# Reading an antibody interface with interleukin-27 subunit beta

Our target is the fibronectin type-III domain of human interleukin-27 subunit beta. We begin with an antibody Fv that has no reliably predicted way of sitting on it. Every structure and binding change here is a model's prediction, and nothing is measured.

Target: PPAALTLPRVQCRASRYPIAVDCSWTLPPAPNSTSPVSFIATYRLGMAARGHSWPCLQQTPTSTSCTITDVQLFSMAPYVLNVTAVHPWGSSSSFVPFITEHIIKPD

Starting design: VH: QVQLQQSGAELMKPGASVKISCKSTGYTFIIYFDEWIKQRPGHGLEWIGEIIPVIGNANYNEKFKGKATFTADTSSNTAYMQLSSLTFEDSAVYYCARLPLRVYYGAIYYWGQGTSVTVSS VL: DIVMTQSPSSLSASLGGRVTITCKASQDAGKHRGWYQHRPGKGPRLLIHYNSKLQPGIPSRFSGGGSGRDYSFNISNLEPEDIATYYCLQEFTEWTFGGGTKLEIK

Here is the predicted structure of the unmutated complex.
């Protein structure tokens, strides 16, 4: 491969709690790479993040943000967001655990 | 109309392996979950697991770890499930289902017609 | 793991009538629950998703709902095509299905 894969640096905030959780990321540039990058954002619920994965809604495949719109109220359930940067030769993933009630930002 | 076409019925002996395919017609999925479900009479429906073919990430129900293996051929828009070391309890109808990960198409599952696997001596 | 206890296991009803199927979860699964129809010789068909949302193309005579751990599913104006086994589902963790309800129409 032309360069080592870099990991997305992800942040999530429950700025619209309980309606939504908004997540965003940056991808550090890889040396000697001009290839386009797309992202796949998914999440899992529950202990040890086992179970069915759900989409974190992106506007386009190249968006650097996504929204979780079906937040379970007052659950204290752990979420794990997975953001995967997809290159023609490979992919890299960041796993970001959070509890929505812990990432609420007061106004 | 979008349809998922699964491979045909299989008659198998105990200890063998079988590979079931799931291919789209009428729509080319690019970024999606491919889900696998087992339906055995008297035992209801069971979720086997899922794969995201474009990245190869698979997630298995603990009950099926070691039994089921998911693979995919993205160029042919086909996903596969292999069942190993078949026993009589693996006799069932197996379904695939897909959820596209595009924002404007989310939350709609498309289902295959099912593949019957019969394990007998 | 979340156990889904579905009742009744079978029922019989008249054409044009109404039936109710219930499902109780061992833990609250929030809105991550739904209902499936499985007719013999056909693939399963998702009827209700995310607690009470009808899937595209599903007649409004099918409905679902409930709160907490208690889920309900109703079919009104029963038609011959409704002869099937119906399953509740939770998707909060690993998918787990109820035991099914076999519906007969007299």
């Amino acid at each position: 491969p032309p360069a080592a894969l870099t990991l997305p640096r992800v942040q999530c905030r429950a700025s619209r709690y309980p309606i939504a959780v908004d997540c965003s990321w940056t991808l550090p540039p890889a040396p000697n790479s001009t290839s386009p990058v797309s992202f796949i954002a998914t999440y899992r619920l529950g202990m040890a993040a086992r179970g069915h994965s759900w989409p974190c809604l992106q506007q386009t495949p190249t968006s650097t943000s996504c929204t979780i719109t079906d937040v379970q109220l007052f659950s204290m359930a752990p979420y794990v967001l997975n953001v995967t940067a997809v290159h023609p030769w490979g992919s890299s993933s960041s796993f970001v655990p959070f509890i929505t009630e812990h990432i609420i930002k007061p106004d | 109309q979008v349809q998922l076409q699964q491979s045909g019925a299989e008659l198998m002996k105990p200890g063998a392996s079988v590979k079931i395919s799931c291919k789209s017609t009428g729509y080319t999925f690019i970024i999606y979950f491919d889900e696998w479900i087992k339906q055995r009479p008297g035992h209801g429906l069971e979720w086997i697991g899922e794969i995201i073919p474009v990245i190869g990430n698979a997630n298995y129900n603990e009950k099926f770890k070691g039994k089921a293996t998911f693979t995919a051929d993205t160029s042919s828009n086909t996903a596969y499930m292999q069942l190993s070391s078949l026993t009589f309890e693996d006799s069932a109808v197996y379904y695939c289902a897909r959820l596209p990960l595009r924002v404007y198409y989310g939350a709609i599952y498309y289902w295959g017609q099912g593949t019957s696997v019969t394990v007998s001596s | 793991d979340i156990v889904m206890t579905q009742s009744p296991s079978s029922l019989s009803a008249s054409l044009g009538g109404r039936v109710t199927i219930t499902c109780k979860a061992s833990q609250d699964a929030g809105k991550h629950r739904g209902w499936y129809q499985h007719r013999p010789g056909k693939g399963p068909r998702l009827l209700i998703h995310y607690n009470s949302k009808l899937q595209p193309g599903i007649p409004s005579r099918f409905s679902g709902g409930g709160s907490g751990r208690d889920y309900s599913f109703n079919i009104s104006n029963l038609e011959p095509e409704d002869i099937a086994t119906y399953y509740c589902l939770q998707e909060f963790t690993e998918w787990t299905f109820g035991g099914g309800t076999k519906l007969e129409i007299k």

Residues are numbered sequentially along each chain, without an antibody numbering scheme. Each variant is built on, and compared with, the best design so far, which we call the template.

## The antibody's binding loops

Problem: After heavy-chain Y109H, how well does this binder bind?

Solution: Probably less well than before. This CDR-H3 replacement trades tyrosine for a smaller, more polar ring. Neither design docks convincingly, so we have no contacts to explain the decline.

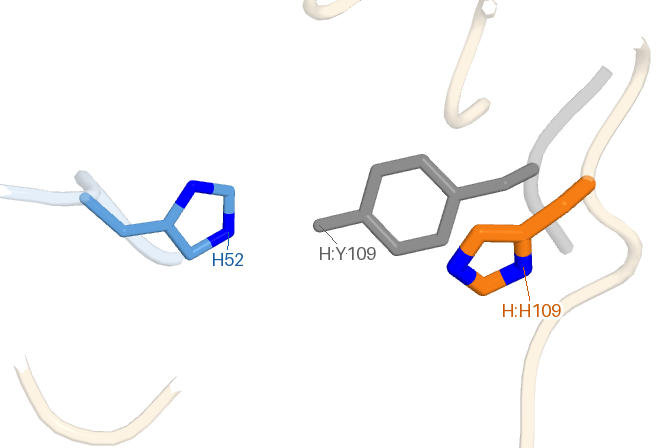
Heavy-chain Y109H with target His52, showing the old side chain in gray, the new in orange and the target in blue. Throughout, dashed lines are the polar contacts of just the one model drawn; only those that persist from model to model count as bonds in the text.

Problem: Does heavy-chain F33P/L99T strengthen, weaken or preserve binding?

Solution: It weakens binding, by this estimate. Proline constrains the CDR-H1 backbone, and threonine offers less hydrophobic surface in CDR-H3. With the placement still uncertain, we cannot blame either.

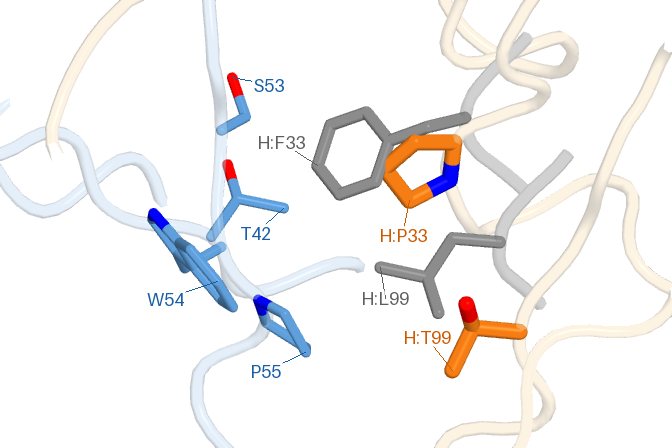
Heavy-chain F33P/L99T with target Thr42, Ser53, Trp54 and Pro55.

Problem: What affinity change should we expect from heavy-chain N59R?

Solution: A predicted decrease. A long, positive side chain replaces a short amide in CDR-H2, but no trustworthy pose shows what it meets.

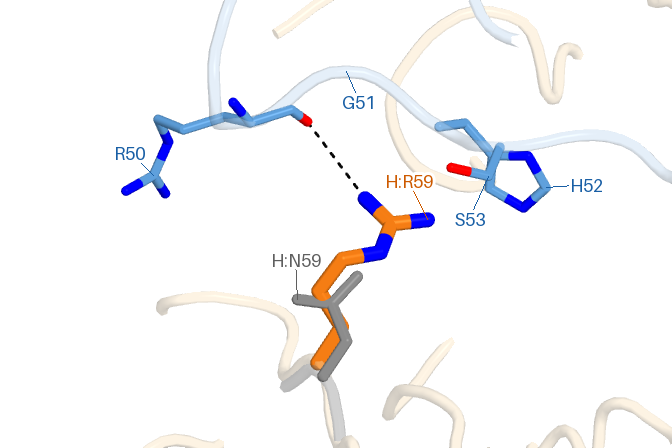
Heavy-chain N59R with target Arg50 through Ser53, the old binder overlaid on the new pose.

Problem: How does predicted affinity respond to heavy-chain L101M with light-chain E94R?

Solution: It falls. CDR-H3 gets a more flexible hydrophobic residue while a CDR-L3 charge is reversed. The docking remains unresolved, and so does the cause.

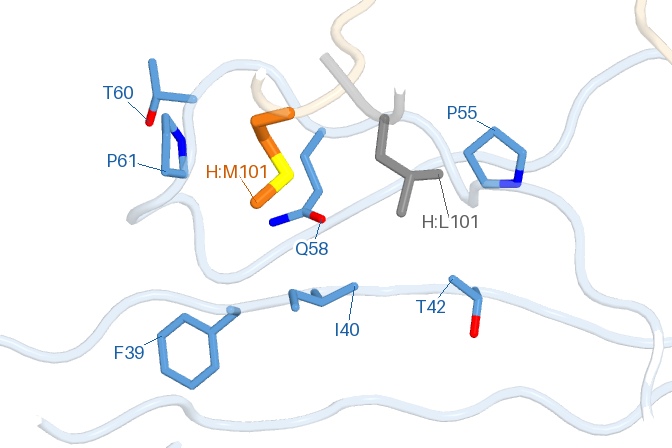
Heavy-chain L101M with target residues including Ile40, Pro55 and Gln58.

Problem: Is heavy-chain Y109L with light-chain E94K a gain, a loss or neutral?

Solution: A predicted loss, again without a dependable pose. Both variants with a positive residue at light-chain 94 fare worse, but each also carries a heavy-chain replacement, so charge is only a suspect.

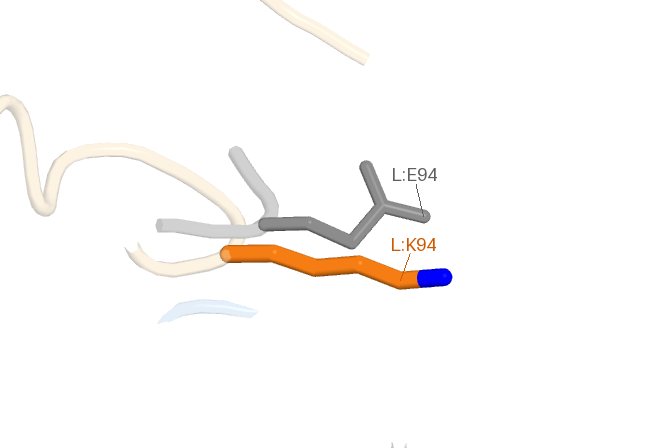
Light-chain E94K, with the old binder overlaid on the new pose and no target residue close enough to draw.

Problem: How well does the binder do after heavy-chain Y109M?

Solution: Probably less well. Histidine and methionine have each fallen short of tyrosine here as single replacements. That suggests a preference for tyrosine, though these uncertain structures cannot say why.

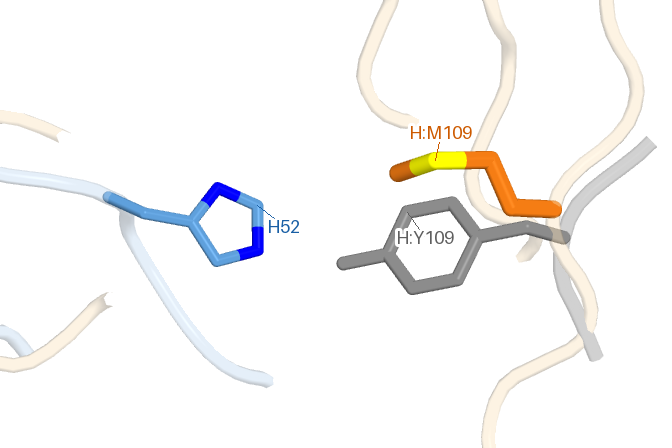
Heavy-chain Y109M with target His52.

Problem: What is your best estimate of how light-chain A29Y affects binding?

Solution: Binding is roughly preserved, by this estimate. The added ring in CDR-L1 does not settle the antibody onto the target, and the starting design remains our template.

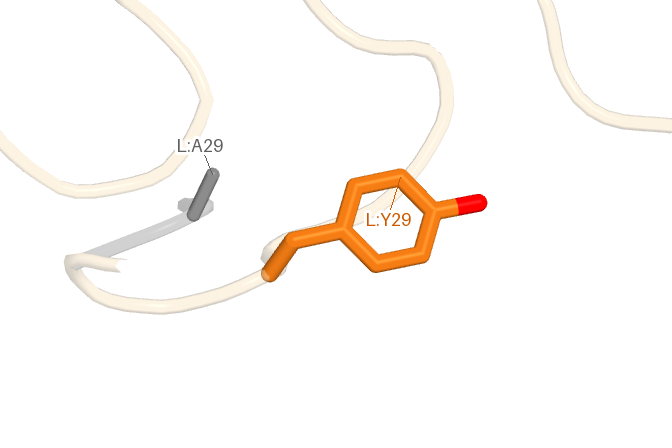
Light-chain A29Y, with no target residue close enough to draw.

Problem: What is the expected affinity change for heavy-chain F33M?

Solution: A large predicted increase. A credible pose now appears, with heavy-chain Met33 resting against the target's Ser53. Methionine is unbranched and flexible, so it may fit where phenylalanine's rigid ring cannot. One modest contact hardly explains so large a change, and the likelier benefit is that the surrounding loops can now seat themselves. This variant becomes the template.

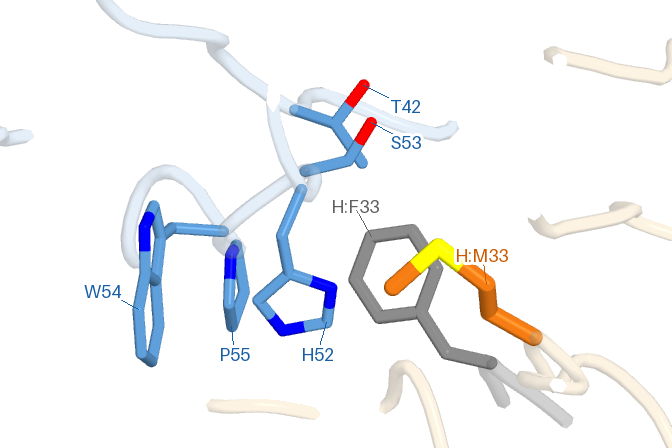
Heavy-chain F33M with target Thr42 and His52 through Pro55.

## Around the target's Trp54 and Arg44

Problem: How does predicted affinity change with heavy-chain R102L and light-chain H32R/E91D?

Solution: It rises. In CDR-H3, Arg102 lies against the target's Pro61, whereas leucine also reaches Gln58. In CDR-L1, His32 touches only the target's Leu45. Arginine keeps that contact, adds Tyr43 and Trp54, and hydrogen-bonds to Tyr43, Tyr79 and the Asp70 backbone. Its long stem and hydrogen-donating tip seem well suited to this partly aromatic patch.

In CDR-L3, Glu91 merely grazes the target's Leu45 and Trp54, while the shorter aspartate packs against Trp54 and hydrogen-bonds to it through its own backbone. Light-chain Thr93 and Trp95 gain hydrogen bonds with target His52, although heavy-chain Glu35 loses touch with His52 and light-chain His49 with Trp54. We cannot divide the credit, and all three replacements enter the template.

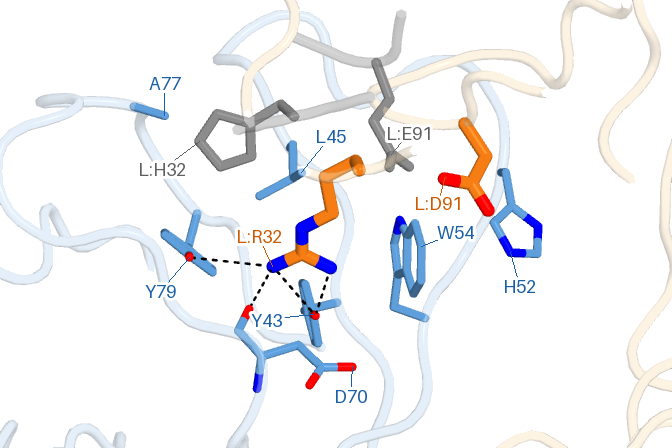
Light-chain H32R/E91D with target residues including Tyr43, Leu45, Trp54 and Tyr79.

Problem: Would you label heavy-chain N59E a gain, a loss or neutral?

Solution: Neutral, as modelled. Asn59 already touches the target's Arg44 and hydrogen-bonds to the Gly51 backbone. Glutamate keeps both, forms a salt bridge with Arg44 and packs against Arg50 and Gly51. Meanwhile, heavy-chain Tyr109 loses its hydrogen bond to target His52, which may offset the benefit. These basic neighbours might also explain why arginine fared poorly at this position. The template stays unchanged.

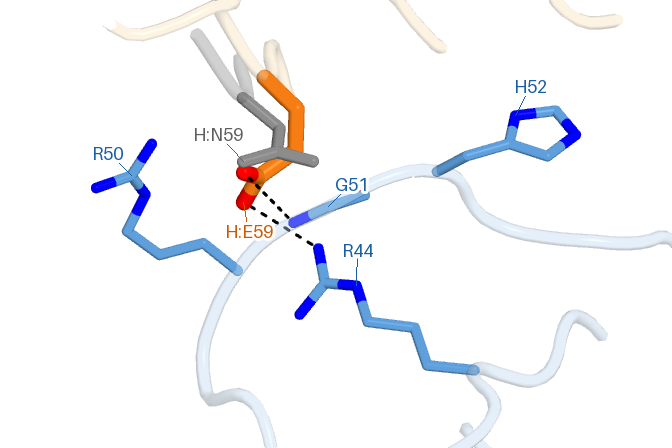
Heavy-chain N59E with target Arg44, Arg50, Gly51 and His52.

## The target's His52 loop and nearby tyrosines

Problem: After heavy-chain I31V/Y109R and light-chain R32S, how well does the antibody bind?

Solution: Probably less well. Heavy-chain Val31 keeps isoleucine's contact with target Ile40 and adds Pro61, but Arg109 only brushes His52, where tyrosine makes a hydrogen bond. Light-chain Ser32 gives up arginine's whole network for a hydrogen bond to target Gln72. New packing by light-chain His49 on target Trp54, and Asp91 on His52, does not make up the difference. Losing the arginine is a plausible cause, though it is not tested alone.

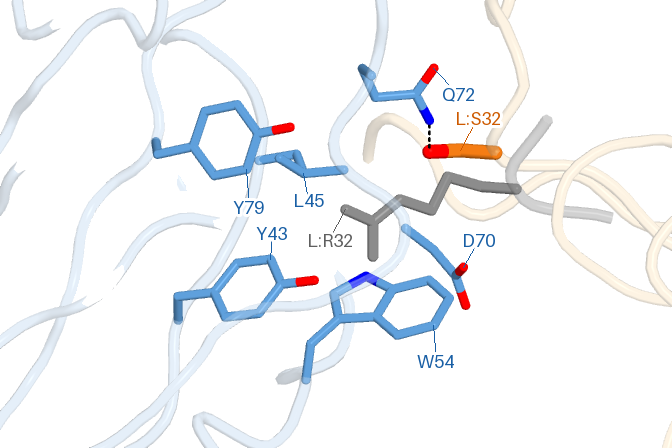
Light-chain R32S with target residues including Tyr43, Trp54, Gln72 and Tyr79.

Problem: Does light-chain E94D/W95I strengthen, weaken or preserve binding?

Solution: The prediction is that it weakens. With either acid, position 94 hardly reaches the target's Gly51 and His52. Trp95 both packs against His52 and hydrogen-bonds to it, whereas isoleucine, lacking the indole NH, can only pack. The salt bridge from light-chain Lys53 to target Asp70 also disappears. These losses suggest that the tryptophan matters more than the acid's length.

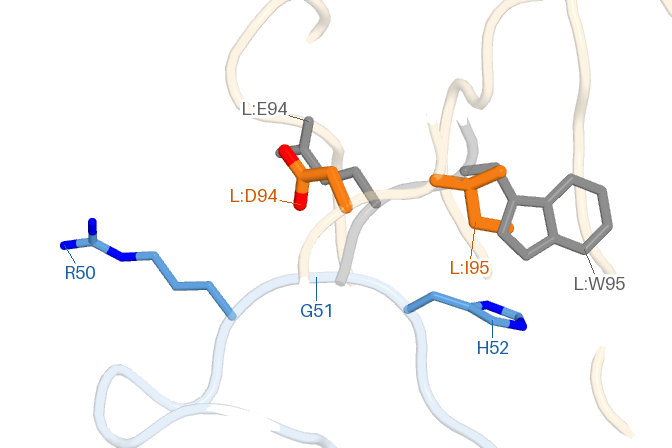
Light-chain W95I/E94D with target Arg50, Gly51 and His52.

Problem: What affinity change do you expect from heavy-chain M33H/E50T with light-chain R32Y?

Solution: A large predicted decrease. The antibody no longer has a reliable pose. In the template, heavy-chain Met33 meets target Ser53, and Glu50 in CDR-H2 forms a salt bridge with Arg44 and hydrogen bonds with His52 and Ser53. Threonine has neither glutamate's charge nor its reach. A ring also returns to heavy-chain 33, and light-chain Arg32 is removed from the target's tyrosines. Any of these could contribute.

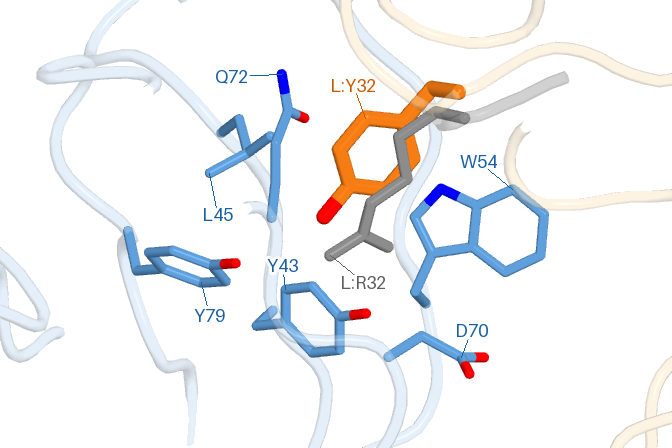
Light-chain R32Y with target residues including Tyr43, Leu45, Trp54 and Tyr79.

Problem: What happens to predicted affinity with light-chain D91S/T93Y/E94D?

Solution: It holds about steady. Ser91 still packs against target Trp54, though without aspartate's backbone hydrogen bond. Position 93 bonds to target His52 backbone to backbone, which tyrosine does as well as threonine, and position 94 remains marginal. Light-chain Tyr50 loses contact with target Val71. We keep the template. The tolerance of Asp94 here adds to our suspicion of W95I in the earlier pair.

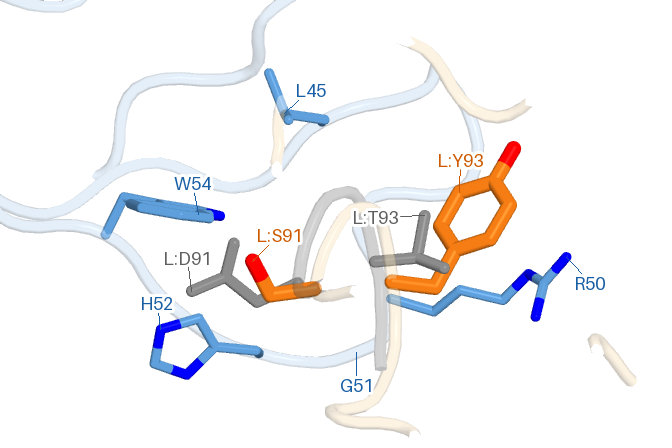
Light-chain T93Y/D91S with target Leu45, Arg50, Gly51, His52 and Trp54.

## The heavy chain and the target's Ile40, Pro55 and Pro61

Problem: Is heavy-chain N59E/A107Y a gain, a loss or neutral for binding?

Solution: A predicted gain. Glu59 again adds a salt bridge to target Arg44. In CDR-H3, Ala107 has no consistent partner, whereas tyrosine reaches the target's Trp54 and Pro55, ring surfaces that suit an aromatic side chain. Heavy-chain Ile31 picks up target Pro61, while Glu50 loses some of its hold on Ser53 and Tyr109 loses its bond to His52.

Because N59E alone is neutral on the same template, Tyr107 appears to make the difference, though it may need Glu59 alongside it. Both enter the template.

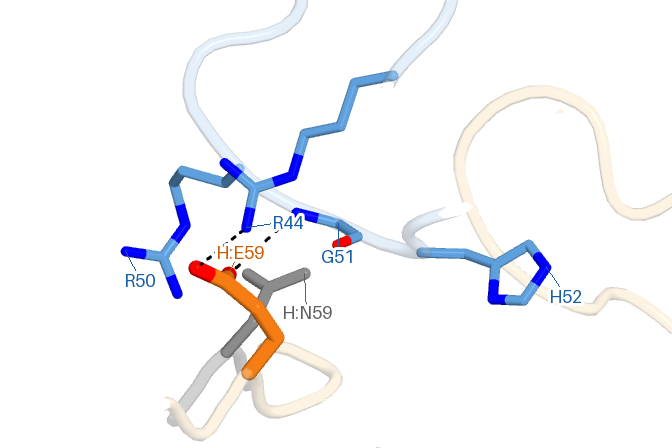
Heavy-chain N59E with target Arg44, Arg50, Gly51 and His52.

Problem: After heavy-chain I31L/I52L/L102K, how well does this binder bind?

Solution: Probably far less well. Leu31 keeps target Ile40 but loses Pro61, and Leu52 in CDR-H2 slips to the edge of Ile40. Leu102 covers the target's Gln58, Thr60 and Pro61, whereas lysine scarcely reaches Gln58. Heavy-chain Ile30, Met33 and Val54 also lose their packing, and a few recovered contacts around target His52, Ser53 and Trp54 do not compensate.

Position 102 now seems to suit leucine better than lysine or arginine, and isoleucine's branching may matter at 31 and 52. None of these replacements is isolated, however.

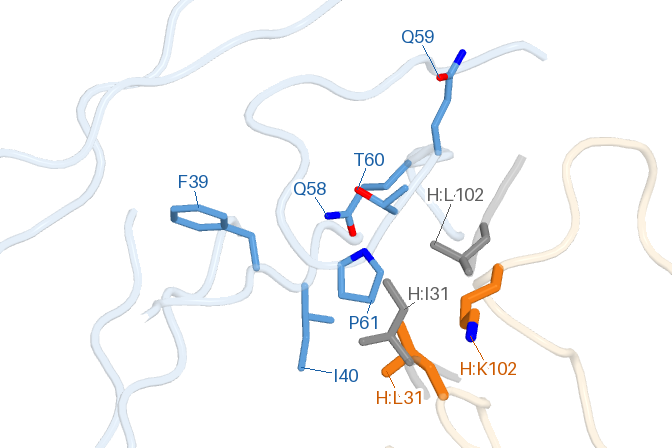
Heavy-chain L102K/I31L with target residues including Ile40, Gln58, Thr60 and Pro61.

## The whole interface

The best design carries heavy-chain F33M/N59E/R102L/A107Y and light-chain H32R/E91D. It has a confidently modelled interface and is predicted to bind far better than the starting design.

Final design: VH: QVQLQQSGAELMKPGASVKISCKSTGYTFIIYMDEWIKQRPGHGLEWIGEIIPVIGNAEYNEKFKGKATFTADTSSNTAYMQLSSLTFEDSAVYYCARLPLLVYYGYIYYWGQGTSVTVSS VL: DIVMTQSPSSLSASLGGRVTITCKASQDAGKRRGWYQHRPGKGPRLLIHYNSKLQPGIPSRFSGGGSGRDYSFNISNLEPEDIATYYCLQDFTEWTFGGGTKLEIK

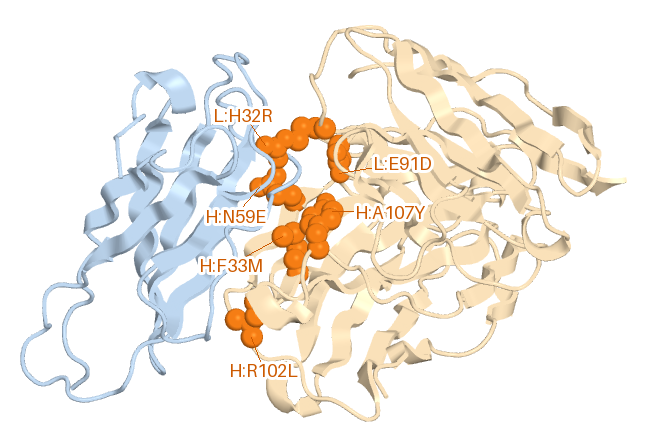
The final complex, with the target in pale blue, the binder in pale orange and side chains that differ from the start as orange spheres.

So what does this target want? The predictions most clearly favor a flexible methionine at heavy-chain 33, beside target Ser53. They also favor hydrophobic heavy-chain packing: Ile31 and Ile52 on target Ile40, Leu102 on Pro61, and aromatic Tyr107 over Trp54 and Pro55. The backbones of heavy-chain Leu101 and Val103 pair with that of target Gln58.

For polar contacts, the models favor light-chain Arg32 reaching target Tyr43 and Tyr79, and light-chain Trp95 and heavy-chain Glu50 hydrogen-bonding to His52. Glutamate at heavy-chain 59 suits target Arg44, though it brings no clear gain alone. Light-chain 91, 93 and 94 appear more forgiving, at least of serine, tyrosine and aspartate respectively.

The predictions argue against rings at heavy-chain 33, positive charges at heavy-chain 59 and 102 or light-chain 94, and replacing heavy-chain Tyr109. They also discourage giving up the polar side chains that reach the target's tyrosines and His52. Many of these cautions rest on combined replacements or uncertain poses, and all await experiment.